The target is the General stress protein FMN-binding split barrel domain-containing protein, or possibly one domain of it.

Target sequence: MNQKESYNKLFELIEKNDIAMMTTIQDSKLVSRPMSYQDVDTSGDIWFMSTRTEKTEEIEKDNRVNLSFANKGYVSISGNAFIVNDNDKIKEYWSKGIEAFLKTNPEDPNVVLIKVVPESAEYWATDESVKTVVEGIKSLFSKEKGNREDSSLNESLNLK

Starting antibody Fv, numbered sequentially along the heavy (H:) and light (L:) chains: VH: EVQLQQSGAELVRPGALVKLSCKASGFTLILFHIHWVKQRPEQGLEWIGWIDLVDRKTIYDPRFRGKASITADTSSNTAYLQLSSLTSEDAAVYYCATSRRRGPAPLSYWGQGTTLTVSA VL: DIQMTQSPSSLFASLGGKVTITCKASQDISDYLAWFQHKPGKGPRLLIHYSSLLLPGIPSRFSGSGSGRDYSFSISNLEPEDIATYYCLQYYNGYTFGGGTKLEIK

Here is the predicted structure of the unmutated complex.
């Protein structure tokens, strides 16, 4: 299975889930809770919507995380989490489902996004006993998106 | 940057078949629903249907059942709209549009449109 | 199937003014309503979803409101770039566009 096929299968499995278990580091312990999965964006980052709690404070202390998805296959993703307080992006992701889940509105200052930047992933398809390891998730999105942090350079090369 | 690039204008004969394409760059189609929308002059926008590559599912507006076929190729990151048995009623601009599969905002990204002319 | 009635079909307004466009659904659509701007030669642009939530980068002079079956879209402080056709879209069950509103500015 080539790299592009593995990426497509990984995202197919992720997309079959509404909830992921997020494991964080809290005072030298690994602690997990269910998180409302929102999206994988065009940069390859994985988004969750949450309210501020002790978990957001612990992420600010040590942002290493693992994500587990377990509907119709199994996925384990290692990466780093970041707390994002961006009202425009909260509105972009807002839905009736999120409103019911969080029991609040998109203007609530306690609502935040959690962005997970993936480093590596492993998955097991439902009809396979052998895991597949996916590396370089961000590198694929960087190549296709090309130059988010140096988009002016790419535009220069294309024009100049 | 997320872009949808559609194929060029088509001039076709009545009764023919045409296949329009929509190539995505800056994202993979499997994370999105892919929609097609028809616009005739003076008649506004009409939703044709969509494809979900995760569930392997297509849904069409009843008015386009038997007329339209939506497919996609994830390896080339390209979606397709096939129109069969063309008549003058099929002459229109056709748009592809996507929304994040999980996101609530509908039809967030649009192609530039493909003009289809049917020689009468 | 859900029908969408959009009013008016065309508008003339002055620079710096305000316009309001309405859409009425044939049934309750629970705020699953979007507003689009469409200029010739380009694909439509999503402005607002979930009745009132502006997409990133959309100026605050655009607004949406409503609930149930009745929805409104307003543009304040009209600018020349606002010349376009505007559409509502219900996405509660299936996808249905309103008939559109052509905005001219004098």
């Amino acid at each position: 299975m080539n790299q592009k096929e593995s990426y497509n299968k990984l995202f197919e499995l992720i997309e079959k889930n509404d909830i992921a278990m997020m494991t964080t580091i809290q005072d030298s312990k690994l602690v997990s809770r269910p998180m409302s999965y929102q999206d994988v964006d065009t940069s390859g980052d994985i988004w969750f919507m949450s309210t501020r709690t002790e978990k957001t404070e612990e992420i600010e202390k040590d942002n290493r995380v693992n994500l587990s998805f377990a509907n119709k296959g199994y996925v384990s993703i290692s990466g780093n989490a970041f707390i994002v307080n961006d009202n425009d992006k909260i509105k972009e992701y807002w839905s009736k489902g999120i409103e019911a889940f969080l029991k609040t509105n998109p203007e609530d200052p306690n609502v935040v996004l959690i962005k997970v930047v993936p480093e590596s992933a492993e998955y097991w398809a439902t009809d396979e006993s052998v895991k597949t390891v996916v590396e370089g998730i961000k590198s694929l999105f960087s190549k296709e998106k090309g130059n988010r942090e140096d988009s002016s350079l790419n535009e220069s090369l294309n024009l100049k | 940057e997320v872009q949808l690039q559609q194929s060029g204008a088509e001039l076709v004969r009545p009764g023919a078949l045409v296949k329009l394409s929509c190539k995505a760059s800056g994202f993979t189609l499997i994370l999105f629903h892919i929609h097609w929308v028809k616009q005739r002059p003076e008649q506004g926008l009409e939703w044709i249907g969509w494809i979900d590559l995760v569930d392997r599912k297509t849904i069409y507006d009843p008015r386009f059942r038997g007329k339209a076929s939506i497919t996609a190729d994830t390896s080339s990151n390209t979606a397709y709209l096939q129109l069969s048995s063309l008549t003058s009623e099929d002459a229109a601009v056709y748009y592809c549009a996507t929304s994040r599969r999980r996101g609530p905002a509908p039809l967030s990204y649009w192609g530039q449109g493909t003009t289809l002319t049917v020689s009468a | 199937d859900i029908q969408m009635t959009q009013s008016p079909s065309s508008l003339f307004a002055s620079l710096g003014g305000k316009v309001t466009i309405t859409c009425k659904a044939s049934q309750d659509i629970s705020d699953y309503l979007a507003w689009f701007q469409h200029k010739p030669g380009k694909g439509p642009r999503l402005l607002i979803h979930y009745s009132s939530l502006l997409l990133p980068g959309i100026p605050s002079r655009f607004s949406g409101s409503g609930s149930g079956r009745d929805y409104s879209f307003s543009i304040s402080n009209l600018e020349p770039e606002d010349i376009a056709t505007y559409y509502c879209l219900q996405y509660y069950n299936g996808y249905t566009f309103g008939g559109g509103t052509k905005l001219e500015i004098k």

Every structure and binding outcome described here is a computational prediction, not a measurement.

Mutant H:R101L is predicted to be strongly affinity-lowering relative to its parent, the starting design. In CDR-H3, H:R101 packs against target E15, forms a salt bridge with it and hydrogen-bonds to its backbone. Leucine has neither the charge nor the side-chain donors for these polar contacts, which probably explains the loss. The mutant cannot be placed reliably on the target, and the parent is kept.

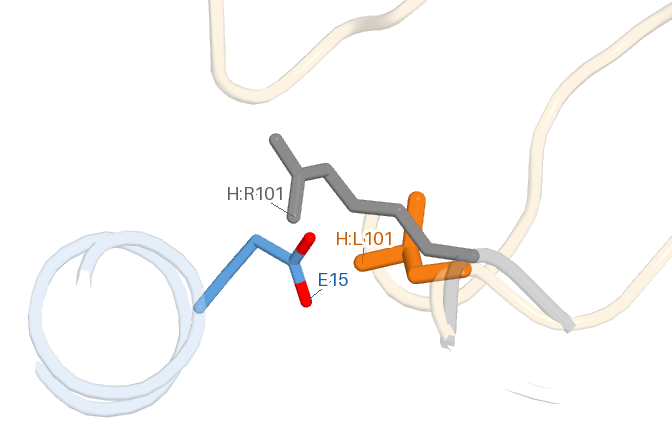
H:R101L beside target E15, with the old side chain in gray, the new one in orange and the target in blue. Here and below, any dashes link polar atoms that lie close in one sampled model; a bond that most other predictions lack is treated as absent in the text.

The modelled grip of mutant H:L31M/H:V54P is looser than the parent's. H:L31 in CDR-H1 lies against target F11, E15 and V40, and H:V54 in CDR-H2 against target E12, E15 and K16. Methionine is more flexible than leucine and proline constrains the backbone, so either could upset this packing. The mutant's pose is uncertain, and neither substitution is retained.

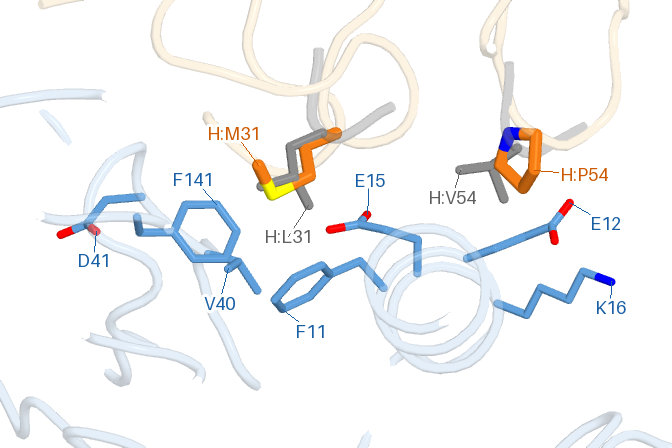
H:L31M and H:V54P with target F11, E12, E15, K16 and V40.

Modelling H:V54L/H:R102T suggests much poorer binding. In the parent's CDR-H3, H:R102 forms a salt bridge with target D18, hydrogen-bonds to the N17 backbone and packs against E15, Y37 and Q38. Threonine is short and neutral and is unlikely to span these residues, while leucine adds bulk at H:54. No dependable pose emerges to separate the effects, and the parent stands.

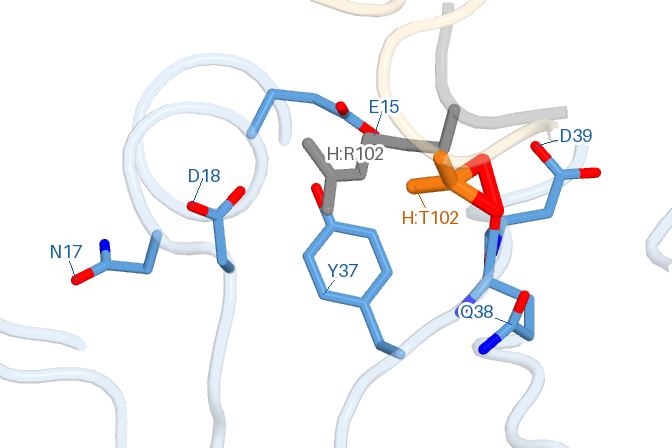
H:R102T with target E15, N17, D18, Y37 and Q38.

In silico, the affinity of H:R102N/L:H49K declines sharply relative to the parent. Asparagine can hydrogen-bond but cannot replace the salt bridge to target D18. The framework residue L:H49 contacts target E92 and hydrogen-bonds to the K91 backbone, an arrangement that a flexible lysine may not reproduce. The binding mode is unresolved, and both substitutions are dropped.

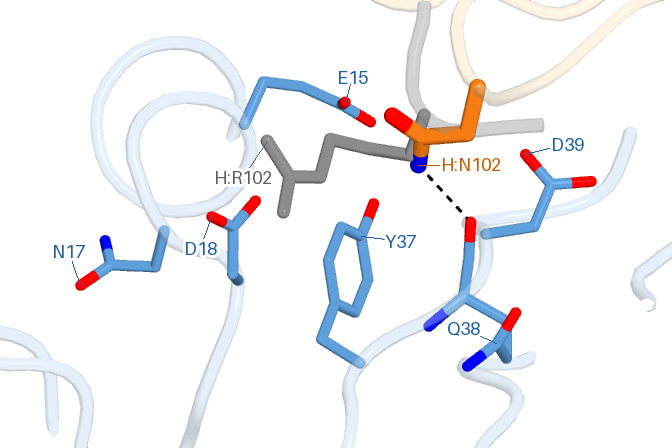
H:R102N with target E15, N17, D18, Y37 and Q38.

Against the target, H:R102T/L:Y32G is predicted to perform far worse than the parent. L:Y32 in CDR-L1 only grazes target K96, so glycine removes little direct contact, although it may loosen the loop. Loss of H:R102 is the likelier cause, but it is not tested alone and the mutant has no reliable pose. The parent is unchanged.

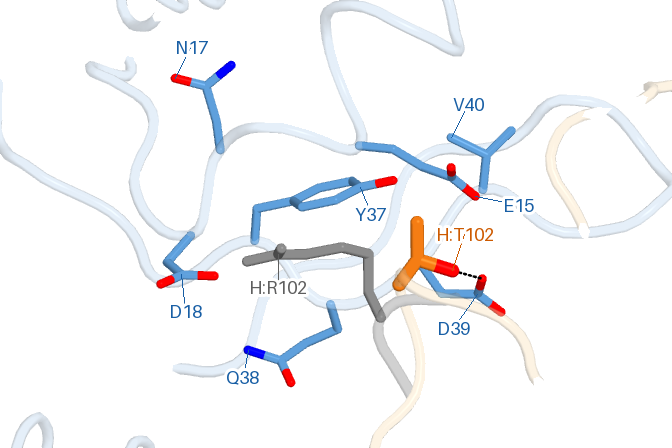
H:R102T with target E15, N17, D18, Y37, Q38 and D39.

For mutant H:D55E, predicted affinity is up, and it becomes the parent. The substitution lengthens an acidic CDR-H2 side chain that makes no persistent target contact in either form. Elsewhere, H:R100 gains a hydrogen bond to the target E92 backbone and loses its salt bridge with D39, while H:R102 stops packing on target E15 and H:P104 on Y93. These mixed shifts do not explain the gain.

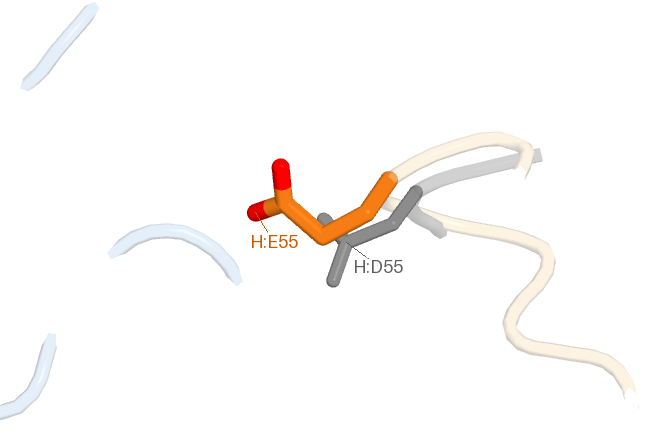
H:D55E, with no target residue near enough to be drawn.

Mutant H:I30R/H:R101K is classed by the prediction as strongly affinity-lowering and is discarded. H:I30 in CDR-H1 packs against target E12, and arginine would put a long, charged group in place of that compact one. Lysine keeps the charge at H:101 but lacks the guanidinium group that may let arginine engage both the side chain and backbone of target E15. Without a trustworthy pose, either change could be responsible.

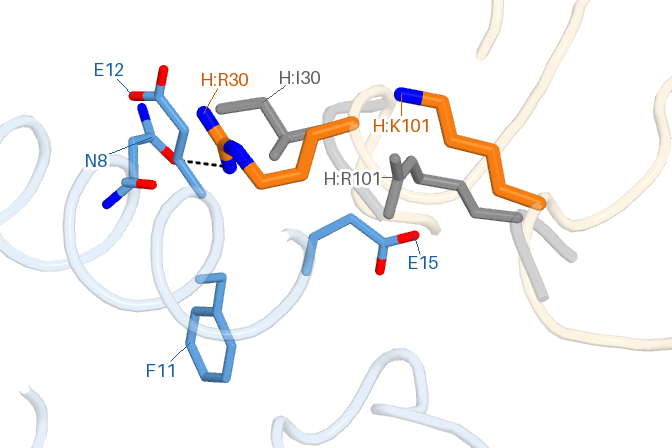
H:I30R and H:R101K with target N8, F11, E12 and E15.

The computed grip of H:R102A/L:P56L is far looser than before, so the parent stays. There, H:R102 pairs with target D18, hydrogen-bonds to Y37 and the N17 backbone, and packs against Y37 and Q38. Alanine could keep little of this. L:P56 in CDR-L2 has no lasting contact in this parent, which points toward the arginine, although the mutant's placement is uncertain.

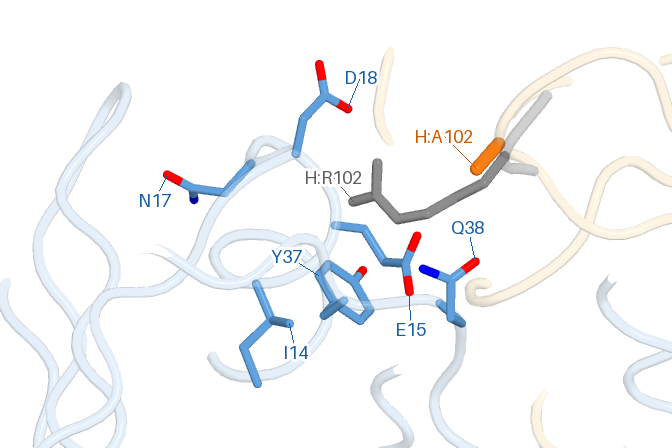
H:R102A laid onto the parent's pose, with target E15, N17, D18, Y37 and Q38.

Evaluation of H:V54N/H:R56L predicts much poorer binding, and neither substitution is kept. Asparagine puts a polar amide where H:V54 packs against target E15 and K16. In the same loop, H:R56 forms a salt bridge with target E12 but sits near the like charge of K16. Leucine would remove the repulsion and the attraction together. No reliable pose shows which position matters more.

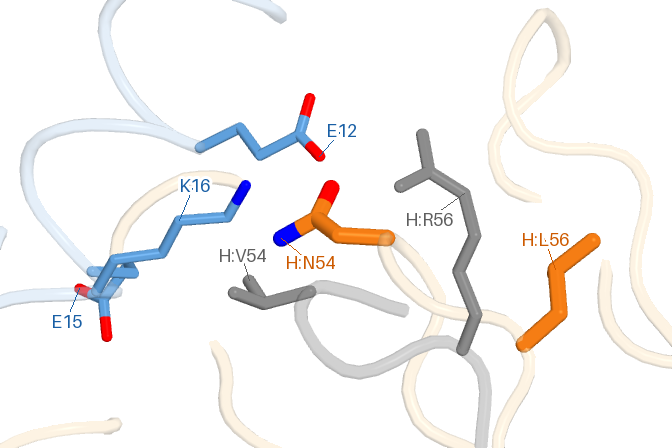
H:V54N and H:R56L laid onto the parent's pose, with target E12, E15 and K16.

In silico, the affinity of H:R101D/L:L53F falls far below the parent's, and the mutant is set aside. Aspartate reverses the charge facing target E15, presumably turning attraction into repulsion. L:L53 in CDR-L2 rests against target K91, where a phenylalanine ring may fit less well. The pose is unresolved, but the result with H:R101L suggests that losing the arginine could be enough.

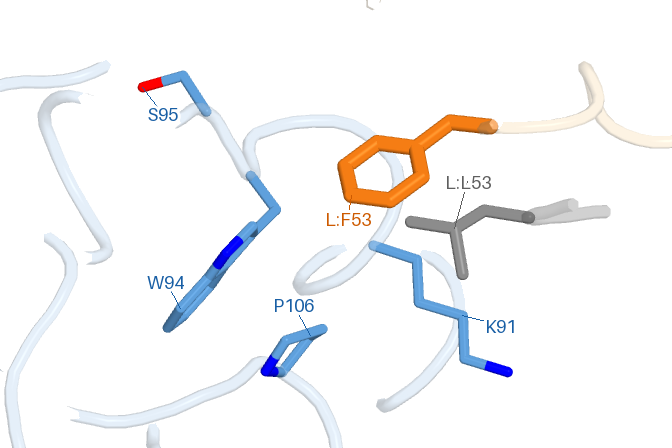
L:L53F with target K91, W94, S95 and P106.

Mutant H:F27L/H:R102Y is expected to perform far worse against the target than the parent, which is retained. Leucine shrinks the CDR-H1 side chain that covers target T42. Tyrosine offers bulk and a hydroxyl at H:102, but no positive charge for target D18. The mutant lacks a well-defined pose, yet it fits the pattern that no replacement of H:R102 so far, small or large, has accompanied a gain.

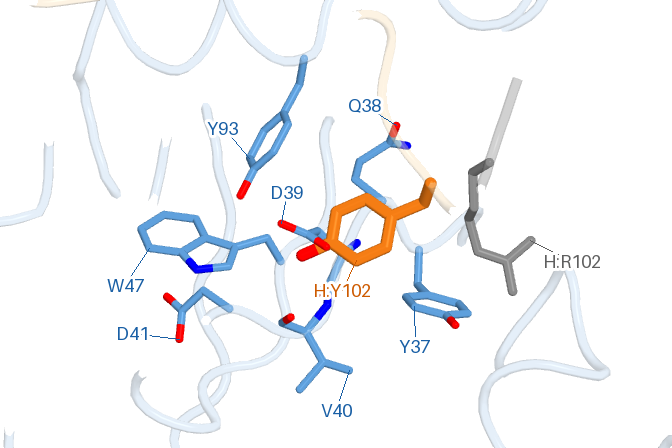
H:R102Y laid onto the parent's pose, with target Y37, Q38, D39 and V40.

For H:S99L/H:R100D, predicted affinity is sharply down, and the pair is not carried forward. In CDR-H3, H:S99 has no regular target contact, whereas H:R100 packs against target D39 and Y93 and hydrogen-bonds to the E92 backbone. Aspartate would bring a negative charge between acidic residues, and leucine could crowd the loop. Both explanations are tentative because the complex is not modelled reliably.

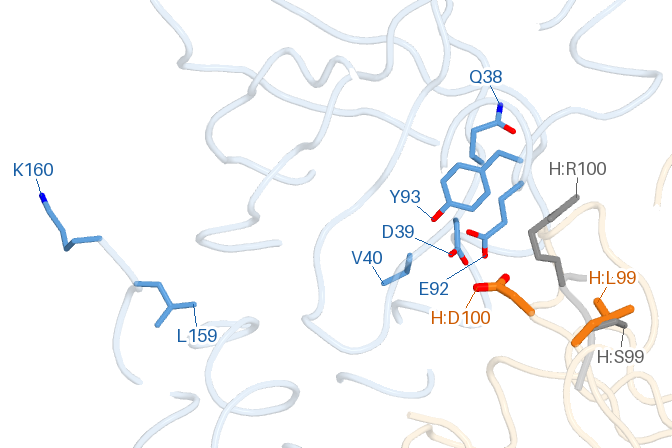
H:S99L and H:R100D with target Q38, D39, E92 and Y93.

Mutant H:P106Q/L:Y32E is predicted to be affinity-enhancing and becomes the parent. L:Y32 only brushes target S95 and K96, whereas the glutamate packs against K96. Its negative charge plausibly suits the lysine, although no salt bridge is seen. H:106 in CDR-H3 makes no steady contact before or after, but removing proline could relax the loop. H:P104 regains target Y93 and L:P56 meets E92, while H:F27 leaves T42 and the hydrogen bonds from H:R100 to the E92 backbone and H:R102 to Y37 disappear. Neither substitution can be credited alone.

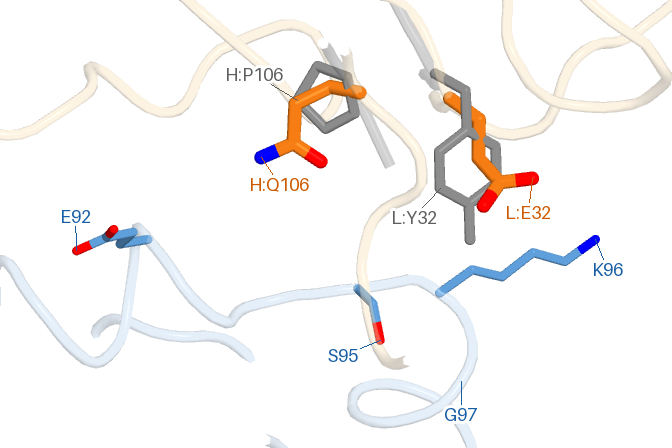
L:Y32E and H:P106Q with target E92, S95, K96 and G97.

The modelled grip of H:L29I/H:L107F is tighter than before, and this mutant becomes the parent. Neither position, in CDR-H1 and CDR-H3 respectively, holds a stable target contact with either side chain. Nearby, however, H:F27 and H:F32 now pack against target T42, and H:R102 gains a hydrogen bond to the D18 backbone. The new hydrophobic shapes may reposition the loops, although their separate contributions are unknown.

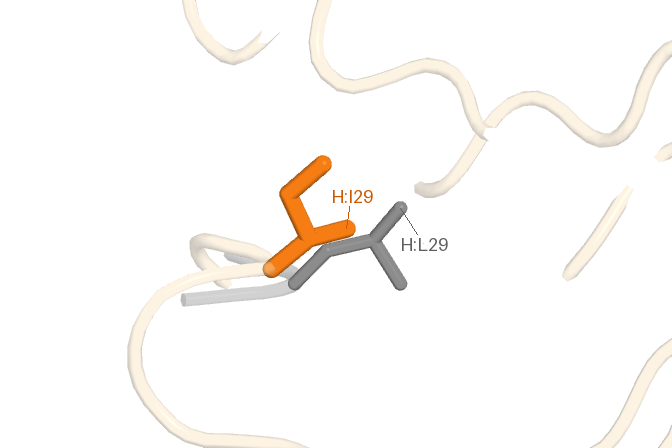
H:L29I, with no target residue within drawing range.

Modelling H:R56Y/L:Y50R suggests much poorer binding, and the parent is kept. At H:56, the salt bridge with target E12 becomes a hydrogen bond. In CDR-L2, L:Y50 packs against target W94, S95, K96 and E99 and hydrogen-bonds to E99, whereas arginine makes only a hydrogen bond to the W94 backbone. H:R102 gains polar contacts with target E15, N17 and Y37 but loses its bond to the D18 backbone. H:V54 also leaves target E12, and H:R101 releases the E15 backbone. The lost aromatic packing and ion pair probably outweigh the gains.

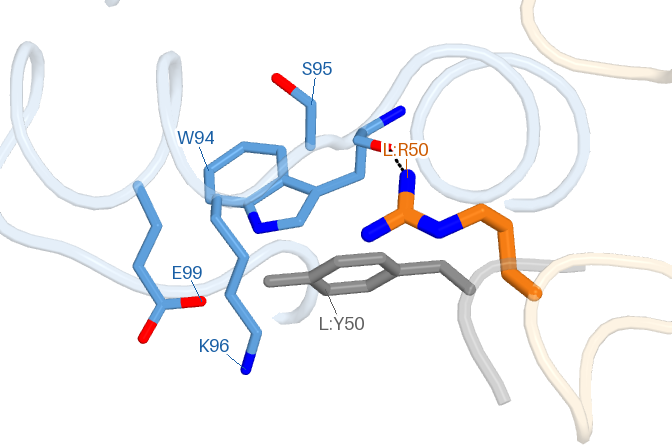
L:Y50R with target W94, S95, K96 and E99.

In silico, the affinity of L:L55N declines steeply relative to the parent, and the substitution is not retained. L:L55 in CDR-L2 packs against target E92, while asparagine makes no sustained contact. L:H49 also loses its hydrogen bond to the E92 backbone. Although the target residue is charged, this position appears to need a nonpolar side chain, perhaps to cover the glutamate's aliphatic portion and support the neighboring bond.

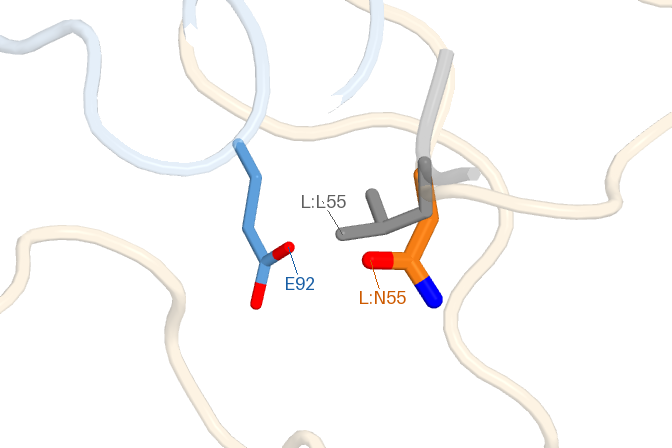
L:L55N beside target E92.

The best design carries H:L29I, H:D55E, H:P106Q, H:L107F and L:Y32E. It is predicted to bind far better than the starting design, and its interface is modelled with confidence.

Final sequence: VH: EVQLQQSGAELVRPGALVKLSCKASGFTIILFHIHWVKQRPEQGLEWIGWIDLVERKTIYDPRFRGKASITADTSSNTAYLQLSSLTSEDAAVYYCATSRRRGPAQFSYWGQGTTLTVSA VL: DIQMTQSPSSLFASLGGKVTITCKASQDISDELAWFQHKPGKGPRLLIHYSSLLLPGIPSRFSGSGSGRDYSFSISNLEPEDIATYYCLQYYNGYTFGGGTKLEIK

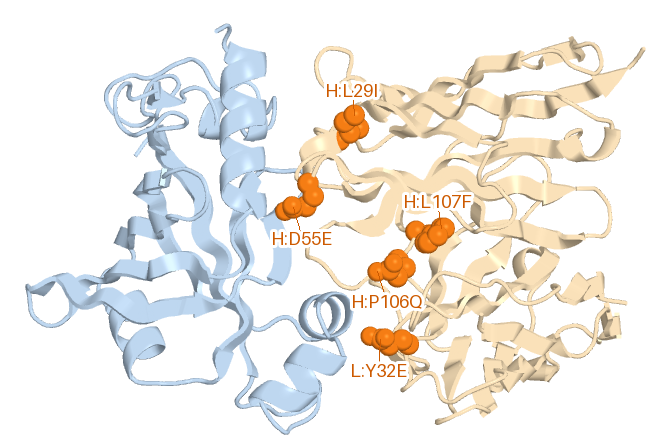
The final complex, with the target in pale blue, the binder in pale orange and the side chains that differ from the start as orange spheres.

For this target, the predictions favor heavy-chain arginines facing its acidic residues: H:R101 at E15, H:R102 at D18, H:R100 at D39 and H:R56 at E12. Only H:R101 is tested alone, but every mutant lacking any of them has much lower predicted affinity. Around these, the models favor nonpolar packing, with H:I30, H:L31 and H:V54 along the target helix from N8 to K16, and H:F27 and H:F32 against target T42.

On the light chain, the predictions favor a leucine at L:55 against target E92, alongside the backbone hydrogen bonds of L:H49, and an aromatic L:Y50 across target W94, S95, K96 and E99. Glutamate at L:32 appears to suit target K96. The changes to avoid are neutralizing or reversing the arginines, making L:55 polar and, less certainly, replacing L:Y50 or H:V54. Predicted gains come from substitutions at the rim of the interface or outside direct contact, which leave these side chains in place.